Q: What is the target?

A: It is a protein from Synergistes jonesii containing a colicin D immunity protein domain, and the sequence may cover just that domain. The binder is a 125-residue nanobody.

Q: The target sequence is: MEEVIETKAGIQFKEMCEKLVAGELSAKDFAHQYLDLWDGEYDQISEWEYNTYLDDLIMSVSLYEPDPNVYEAEKEDGLLNDDALLADVKKYLEVYREAKNKSDFISHAQNGLFQ

The starting nanobody is: DVQLVESGGGLVQPGGSLRLSCAASGRTSSLLAFGWFRQAPGKEREFVVAISWDGSTNDAVSLEGRFTISRDNAKNTVYLQINSLRPEDTAVYYCASNFSRLKRASPYPSRYRYWGQGTLVTVSS

Backbone model:
Amino acid sequence: MEEVIETKAGIQFKEMCEKLVAGELSAKDFAHQYLDLWDGEYDQISEWEYNTYLDDLIMSVSLYEPDPNVYEAEKEDGLLNDDALLADVKKYLEVYREAKNKSDFISHAQNGLFQ
Amino acid sequence: DVQLVESGGGLVQPGGSLRLSCAASGRTSSLLAFGWFRQAPGKEREFVVAISWDGSTNDAVSLEGRFTISRDNAKNTVYLQINSLRPEDTAVYYCASNFSRLKRASPYPSRYRYWGQGTLVTVSS
Repeated sequence: MEEVIETKAGIQFKEMCEKLVAGELSAKDFAHQYLDLWDGEYDQISEWEYNTYLDDLIMSVSLYEPDPNVYEAEKEDGLLNDDALLADVKKYLEVYREAKNKSDFISHAQNGLFQ
Repeated sequence: DVQLVESGGGLVQPGGSLRLSCAASGRTSSLLAFGWFRQAPGKEREFVVAISWDGSTNDAVSLEGRFTISRDNAKNTVYLQINSLRPEDTAVYYCASNFSRLKRASPYPSRYRYWGQGTLVTVSS
């Protein structure tokens, strides 16, 4: 079973997601700040945090487009607008919460991103 | 802390060719799309060509296929081949990159997180 290991960096990512969901950050400000934090801290999160939800979350943030003209021009390619990003973040926070509550994950999987 | 550094710019005659390079360094493992943009004095930055993670390319139709992008993932380097150079191609050329996994690399500058400082191409008769 993979141990639940919360890191300082992982908690920062979680808290940013919580601020977005609470309406304390706009989607645009959230995405910008999230990518800045990711650039500096992505290698400081645990394998459990990454595999549980942060691998999916960074992909959603990377697909977010705040400019509605660019979004409309490229939405068929899979871009996310404000509402879609918020929906994904809510979903991933729920995945995180459920995984933490279960407590019995087994994981010795090695993840090349965090060697 | 990703860094992009362009090179290969210079003075060329109309009708000539030039090859620019963009070397990526730092945490490059998540850089999945690269693009070339250019900016002539007093003009907005203009899309030239882009390449996605799987090698698929997207080029500006107005440039009539004279600009070809390629990548060497082992060297973390992207190239721009410019053929049939014209005086209106005179500009600072910028390399840009992002995390995008979209197969169609975007022509929009706002989609690119990382930018080089640029390399000047001057085409004069």

Which site are we discussing?

A: A mostly helical surface of the target between Leu35 and Leu79, where acidic residues lie among hydrophobic ones. Numbering is sequential along each chain, with no antibody scheme. Every structure and every shift in binding described here is computed, and none has been checked by measurement. Each mutant is compared with the best design so far, initially the starting nanobody, which has no reliable docked position.

Q: The first mutant has proline in place of Leu102 and arginine in place of Tyr108, both in the binder's CDR3 loop and without established contacts. Does that undermine binding?

A: Yes, it is predicted to. The binder still has no dependable placement, and the two swaps cannot be judged separately.

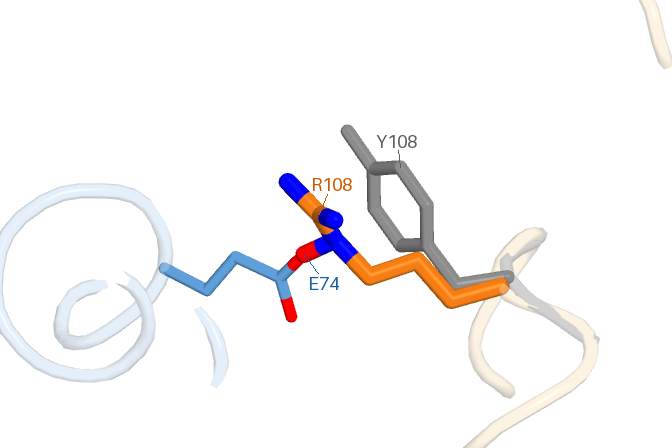
Arginine in place of Tyr108 near Glu74, with the old binder overlaid on the new pose; old side chains are gray, new ones orange and target residues blue. The close-ups each come from a single predicted structure, whose polar contacts are dashed; a bond that most other predictions lack is treated as absent in the text.

Q: What is your best estimate for alanine in place of Leu102, again with no known partner?

A: It weakens binding, by this estimate. Alanine offers less hydrophobic surface, but without a trustworthy pose that explanation is a guess.

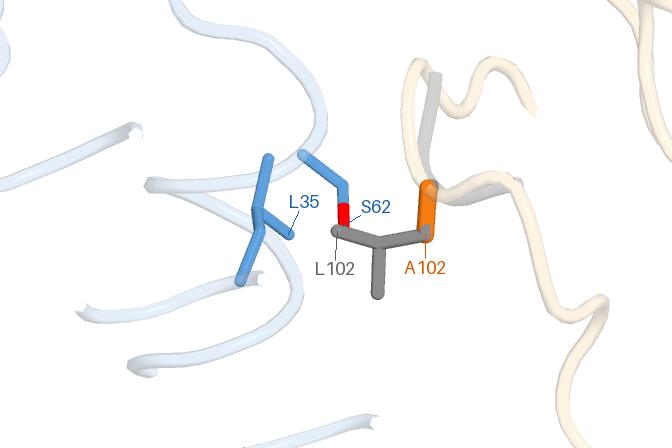
Alanine in place of Leu102 near target Leu35 and Ser62, with the old binder overlaid on the new pose.

Q: What happens with lysine in place of both Arg104 and Ser110, CDR3 residues with no defined contacts?

A: Predicted binding gets weaker, and the docking stays uncertain. Extra positive charge does not automatically help against an acidic surface.

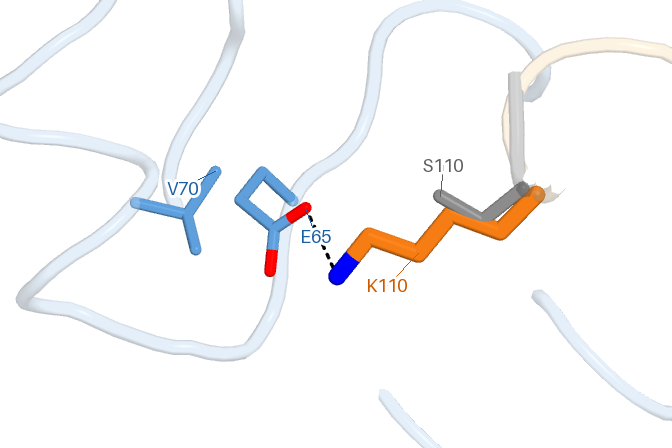
Lysine in place of Ser110 near target Glu65 and Val70, with the old binder overlaid on the new pose.

Q: Arg113, late in CDR3, has no established partner either. Does proline in its place damage the interface?

A: Yes, predicted binding suffers. No clear pose emerges, though losing a charge and restricting the backbone could both matter.

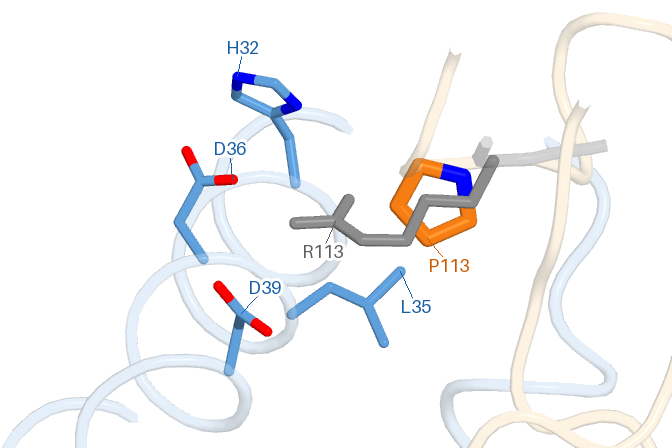
Proline in place of Arg113, with target His32, Leu35, Asp36 and Asp39.

Q: Is aspartate in place of Tyr108, whose contacts are likewise unknown, an upgrade or a downgrade?

A: A predicted downgrade, still without a settled pose. Trading an aromatic ring for a short acid may suit an acidic target poorly.

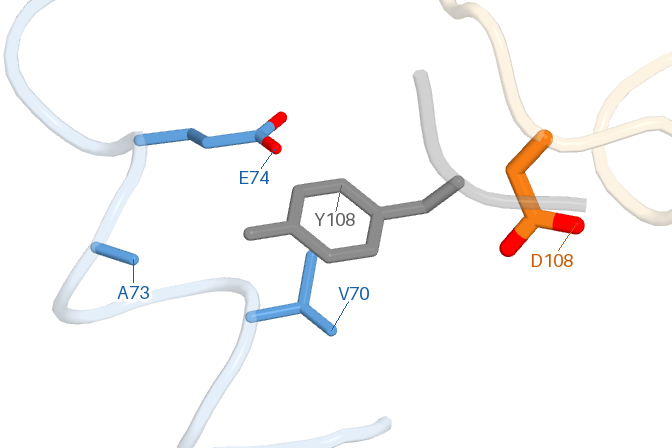
Aspartate in place of Tyr108, with target Val70, Ala73 and Glu74.

Q: Does glutamate in place of Pro107, another CDR3 residue without defined contacts, undermine the design?

A: No, predicted binding improves greatly, and this becomes the best design so far. The binder now docks convincingly, with the backbone of Glu107 hydrogen bonding to the target's Glu74. Proline has no backbone NH to donate, so removing it probably permits this bond and may let the loop reshape.

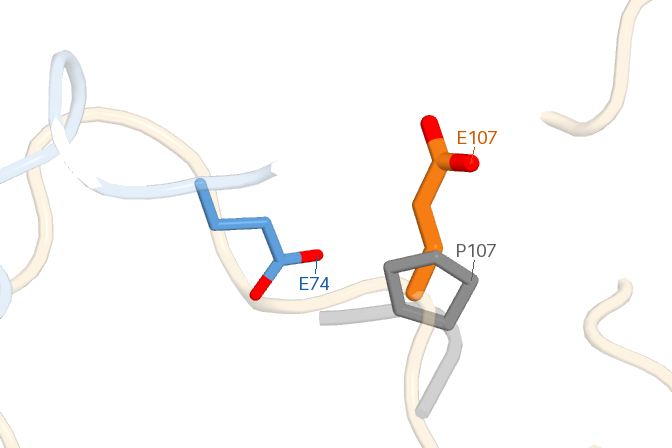
Glutamate in place of Pro107, with target Glu74.

Q: With Glu107 kept, the binder's Arg111 hydrogen bonds to the target backbone at Ser62 and Tyr64, forms a salt bridge with Glu65, and rests against Val70 and Leu79. How would you rate lysine in its place?

A: Much weaker, by this estimate, and the pose becomes unreliable. Lysine keeps the charge but probably cannot reproduce the spread of hydrogen bonds from arginine's flat guanidinium group.

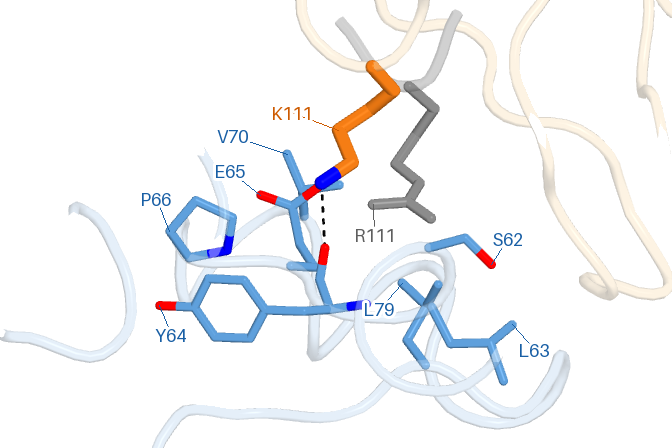
Lysine in place of Arg111, with target Ser62 through Pro66, Val70 and Leu79.

Q: The binder's Leu102 now nestles against the target's Leu63, Asp77, Gly78 and Leu79. What happens with tryptophan in its place?

A: Predicted binding falls sharply. Tryptophan only grazes Leu63 and Asp77, and the binder's Arg101 loses touch with the target's Met59. The ring is probably too bulky for this spot.

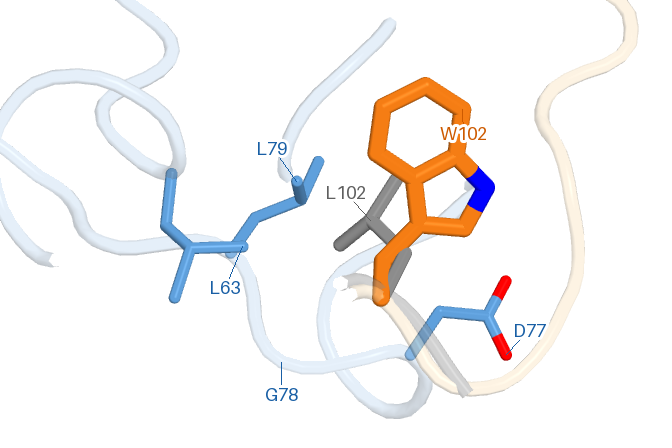
Tryptophan in place of Leu102, with target Leu63, Asp77, Gly78 and Leu79.

Q: Take lysine in place of Arg101, which leans on the target's Met59, plus glycine in place of Arg111, with its bonds around Glu65. Is the interface damaged?

A: Yes, badly, in the prediction, and no credible pose remains. Losing the Arg111 side chain could be enough, so this says little about Arg101.

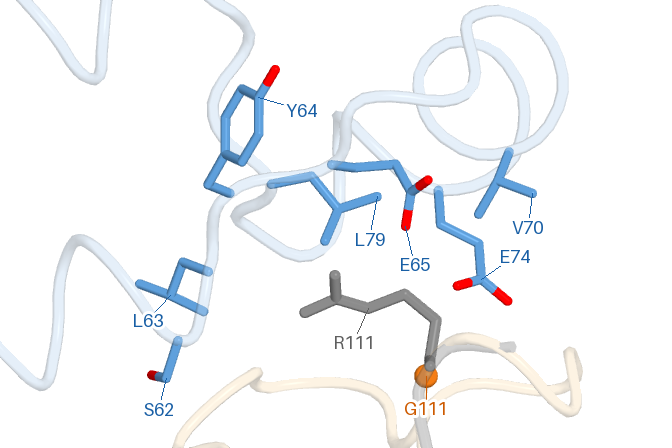
Glycine in place of Arg111, overlaid on the earlier pose, with target Ser62 through Glu65, Val70, Glu74 and Leu79.

Q: The binder's Ser106 hydrogen bonds to the target's Glu74. Is arginine in its place, with asparagine in place of Arg111 and its network, an upgrade or a downgrade?

A: A large predicted downgrade, with uncertain docking. Asparagine lacks arginine's reach and charge, and a new arginine nearby does not compensate. The effect of the Ser106 swap alone is unknown.

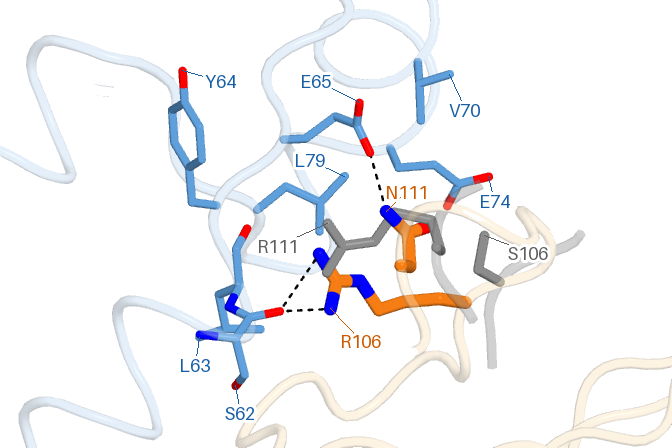
Asparagine in place of Arg111 and arginine in place of Ser106, with target Ser62 through Glu65, Val70, Glu74 and Leu79.

Q: Tyr114, at the end of CDR3, lies against the target's Asp39 and hydrogen bonds to it. Does asparagine in its place undermine what already works?

A: Yes, severely, according to the prediction. Asparagine finds no lasting partner and is probably too short. The binder's Arg27 gains bonds to the target's Asp39 and Asp43, but its Phe99, Ser100 and Arg111 lose contacts with the target's Leu35, Ser62 and Leu79, respectively.

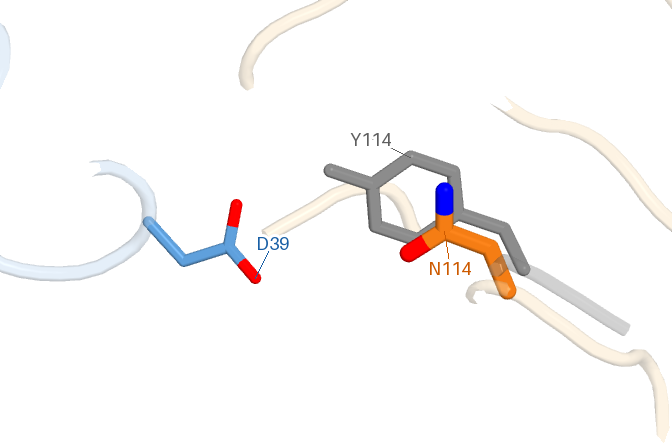
Asparagine in place of Tyr114, with target Asp39.

Q: What is your estimate for arginine in place of Leu102, beside the target's Leu63, together with proline in place of Glu107, whose backbone bonds to the target's Glu74?

A: Binding is expected to weaken greatly, and the pose is lost. Restoring proline undoes the earlier gain, which may explain the result whatever arginine does.

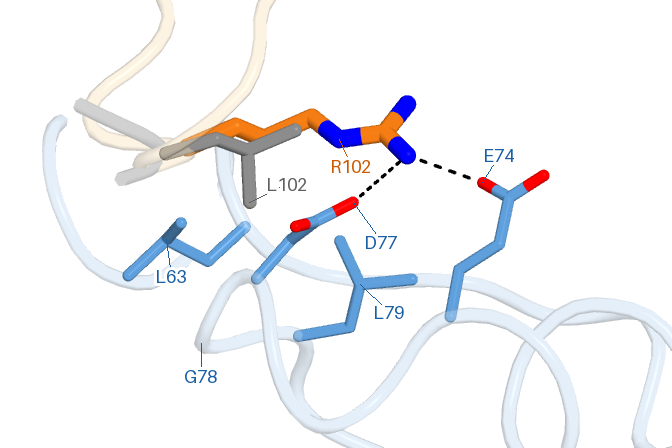
Arginine in place of Leu102, with target Leu63, Glu74, Asp77, Gly78 and Leu79.

Q: The binder's Lys103 touches the target's Asp77, and their backbones share a hydrogen bond. What happens with methionine in its place?

A: Predicted binding gets much weaker, with no dependable pose. Methionine could make the same backbone bond, so the missing positive charge near this acidic stretch is the likelier cause.

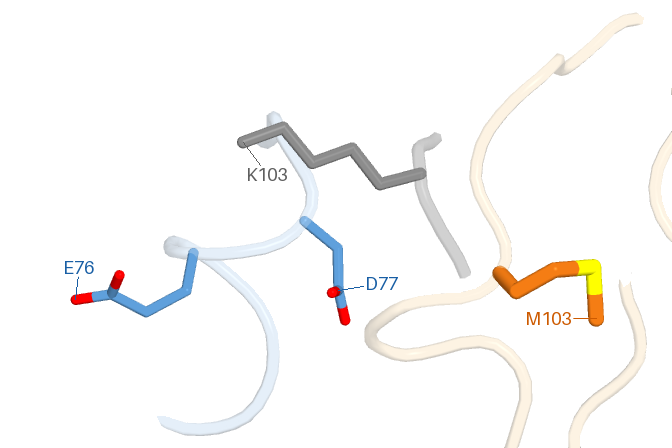
Methionine in place of Lys103, overlaid on the earlier pose, with target Glu76 and Asp77.

Q: Phe99, early in CDR3, sits against the target's Leu35, Ile58 and Ser62. Does leucine in its place damage the interface?

A: No, predicted binding holds about level, so phenylalanine stays. Leucine reaches Leu35 and Ser62 but not Ile58, and apparently supplies enough hydrophobic surface.

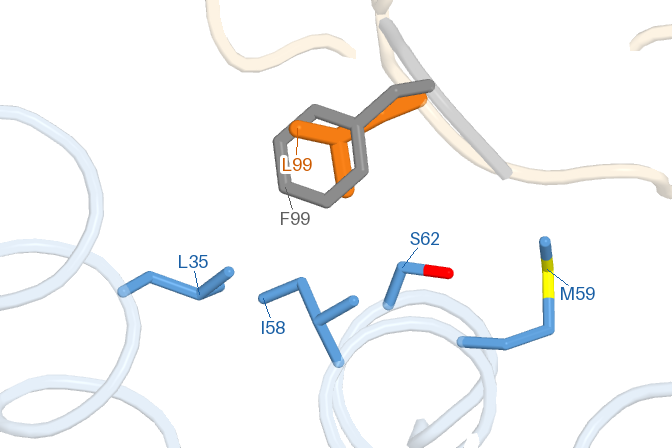
Leucine in place of Phe99, with target Leu35, Ile58, Met59 and Ser62.

Q: And histidine in place of Phe99, against that same patch: upgrade or downgrade?

A: A predicted downgrade. Its backbone hydrogen bonds to the target's Ser62, but the packing disappears. A polar ring probably suits this greasy patch less well.

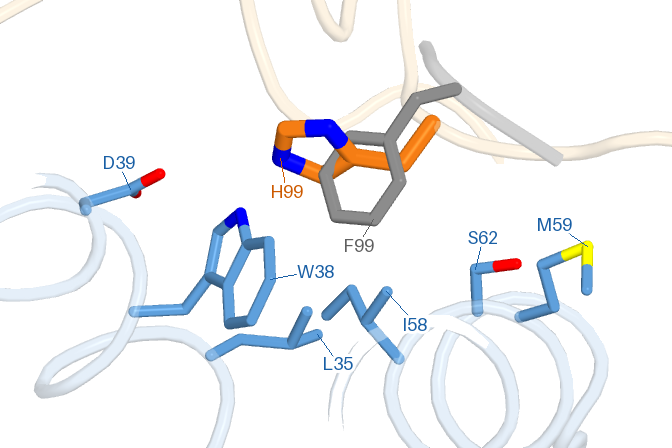
Histidine in place of Phe99, with target Leu35, Trp38, Asp39, Ile58, Met59 and Ser62.

Q: Ser29, in CDR1, makes no persistent contact with the target. Does isoleucine in its place undermine the design?

A: No, it improves predicted binding and gives the new best design so far. Isoleucine makes no steady contact either. The binder's Asp1 now hydrogen bonds to the target's Trp38 and touches Tyr42, though it nears the like-charged Asp39. Meanwhile the binder's Arg27 leaves the target's Tyr42, and its Phe99 leaves the target's Leu35 and Ser62. The benefit seems indirect, perhaps through loop shape.

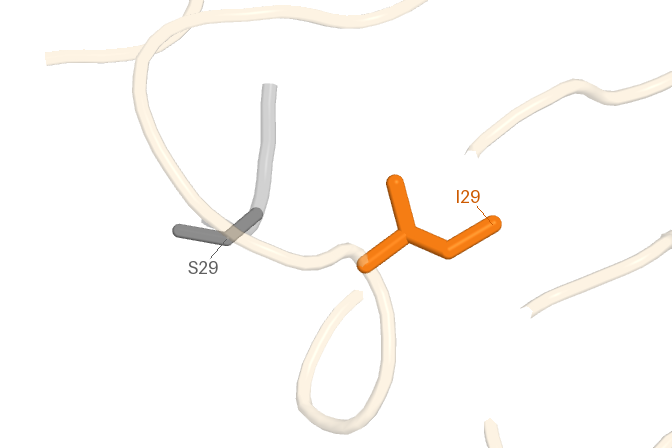
Isoleucine in place of Ser29, with no target residue close enough to show.

Q: Keeping Ile29, how would you rate isoleucine in place of Leu31, which brushes the target's Tyr50 and Met59 from CDR1, plus proline in place of Trp53, a CDR2 residue with no steady contact?

A: Stronger, by this estimate, and both swaps carry forward. Ile31 only skims Met59, and Pro53 has no regular partner. The contacts do not explain the gain, and neither swap can take sole credit.

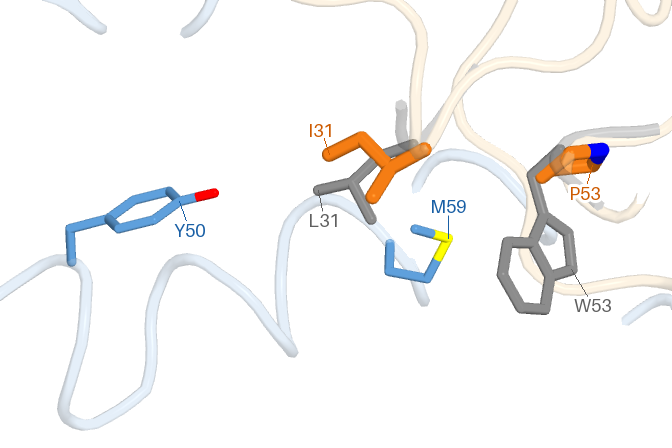
Isoleucine in place of Leu31 and proline in place of Trp53, with target Tyr50 and Met59.

Q: What happens with histidine in place of Glu107, which still bonds to the target's Glu74 through its backbone?

A: Predicted binding gets weaker. Yet histidine keeps that bond and adds another to Glu74, while the binder's Leu102 and Lys103 regain lapsed contacts with the target's Leu79 and Asp77, respectively. These contacts do not account for the decline, and a richer-looking interface need not be better.

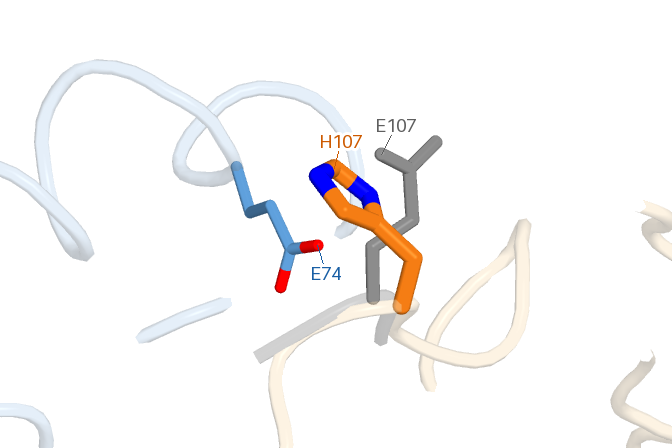
Histidine in place of Glu107, with target Glu74.

Q: The binder's Phe99 now rests on the target's Ile58, Met59 and Ser62. Does isoleucine in its place damage the interface?

A: Yes, predicted binding suffers heavily. Isoleucine keeps Met59 and Ser62 but misses Ile58, and the backbone of the binder's Gly26 gains a bond to the target's Tyr42. Leucine also missed Ile58 and was tolerated, albeit in an earlier design, so isoleucine's branching close to the backbone may be the problem.

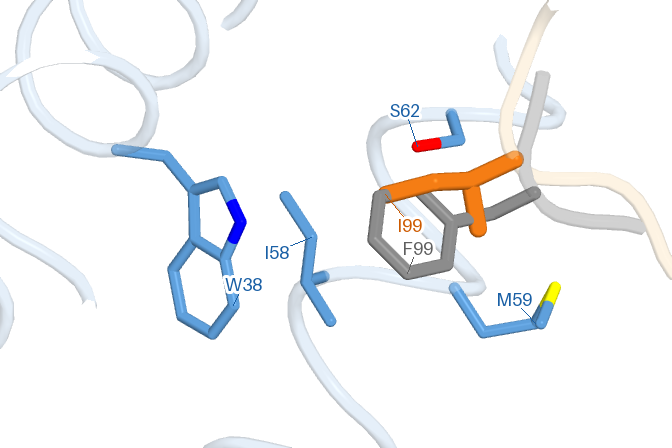
Isoleucine in place of Phe99, with target Trp38, Ile58, Met59 and Ser62.

Q: Which design is best overall?

A: The one carrying Ile29, Ile31, Pro53 and Glu107. It is predicted to bind far better than the start, with a confidently modelled interface. Its sequence is: DVQLVESGGGLVQPGGSLRLSCAASGRTISILAFGWFRQAPGKEREFVVAISPDGSTNDAVSLEGRFTISRDNAKNTVYLQINSLRPEDTAVYYCASNFSRLKRASEYPSRYRYWGQGTLVTVSS

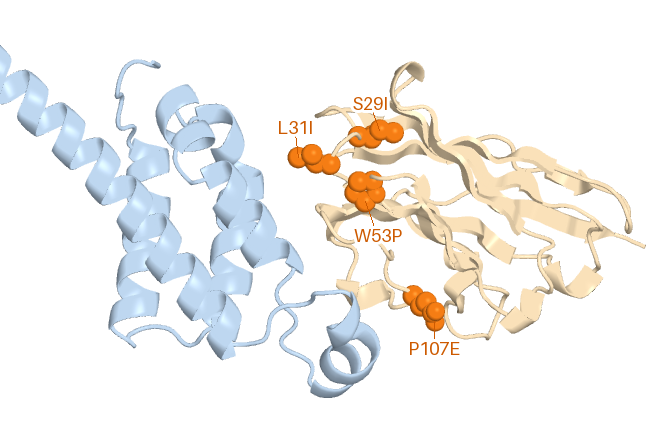
The final complex, with the target pale blue, the binder pale orange and side chains that differ from the start as orange spheres.

Q: What does this target want from a binder?

A: The predictions favor a CDR3 that meets its acids with hydrogen bond donors and positive charges, and covers the hydrophobic patches between them. On the binder, that means arginine at 111 for the target's Glu65 and nearby backbone, tyrosine at 114 for the target's Asp39, and lysine at 103 near the target's Asp77. Position 107 appears to need a backbone NH for the target's Glu74, with glutamate preferred over histidine. Position 102 favors leucine against the target's Leu63, and 99 favors phenylalanine, or possibly leucine, near the target's Ile58 and Ser62.

The final model also pairs the binder's Arg113 with the target's Asp36 and Asp39, and its Arg104 with the target's Asp77. The binder's Ser106 bonds to the target's Glu74, its Tyr108 covers the target's Val70 and Ala73, and its Arg101 lies on the target's Met59 and Leu63. The retained CDR1 and CDR2 swaps seem to help indirectly.

The predictions argue against proline at 107 or 113, alanine or tryptophan at 102, histidine or isoleucine at 99, methionine at 103, aspartate at 108, asparagine at 114, and replacing Arg111, even with lysine.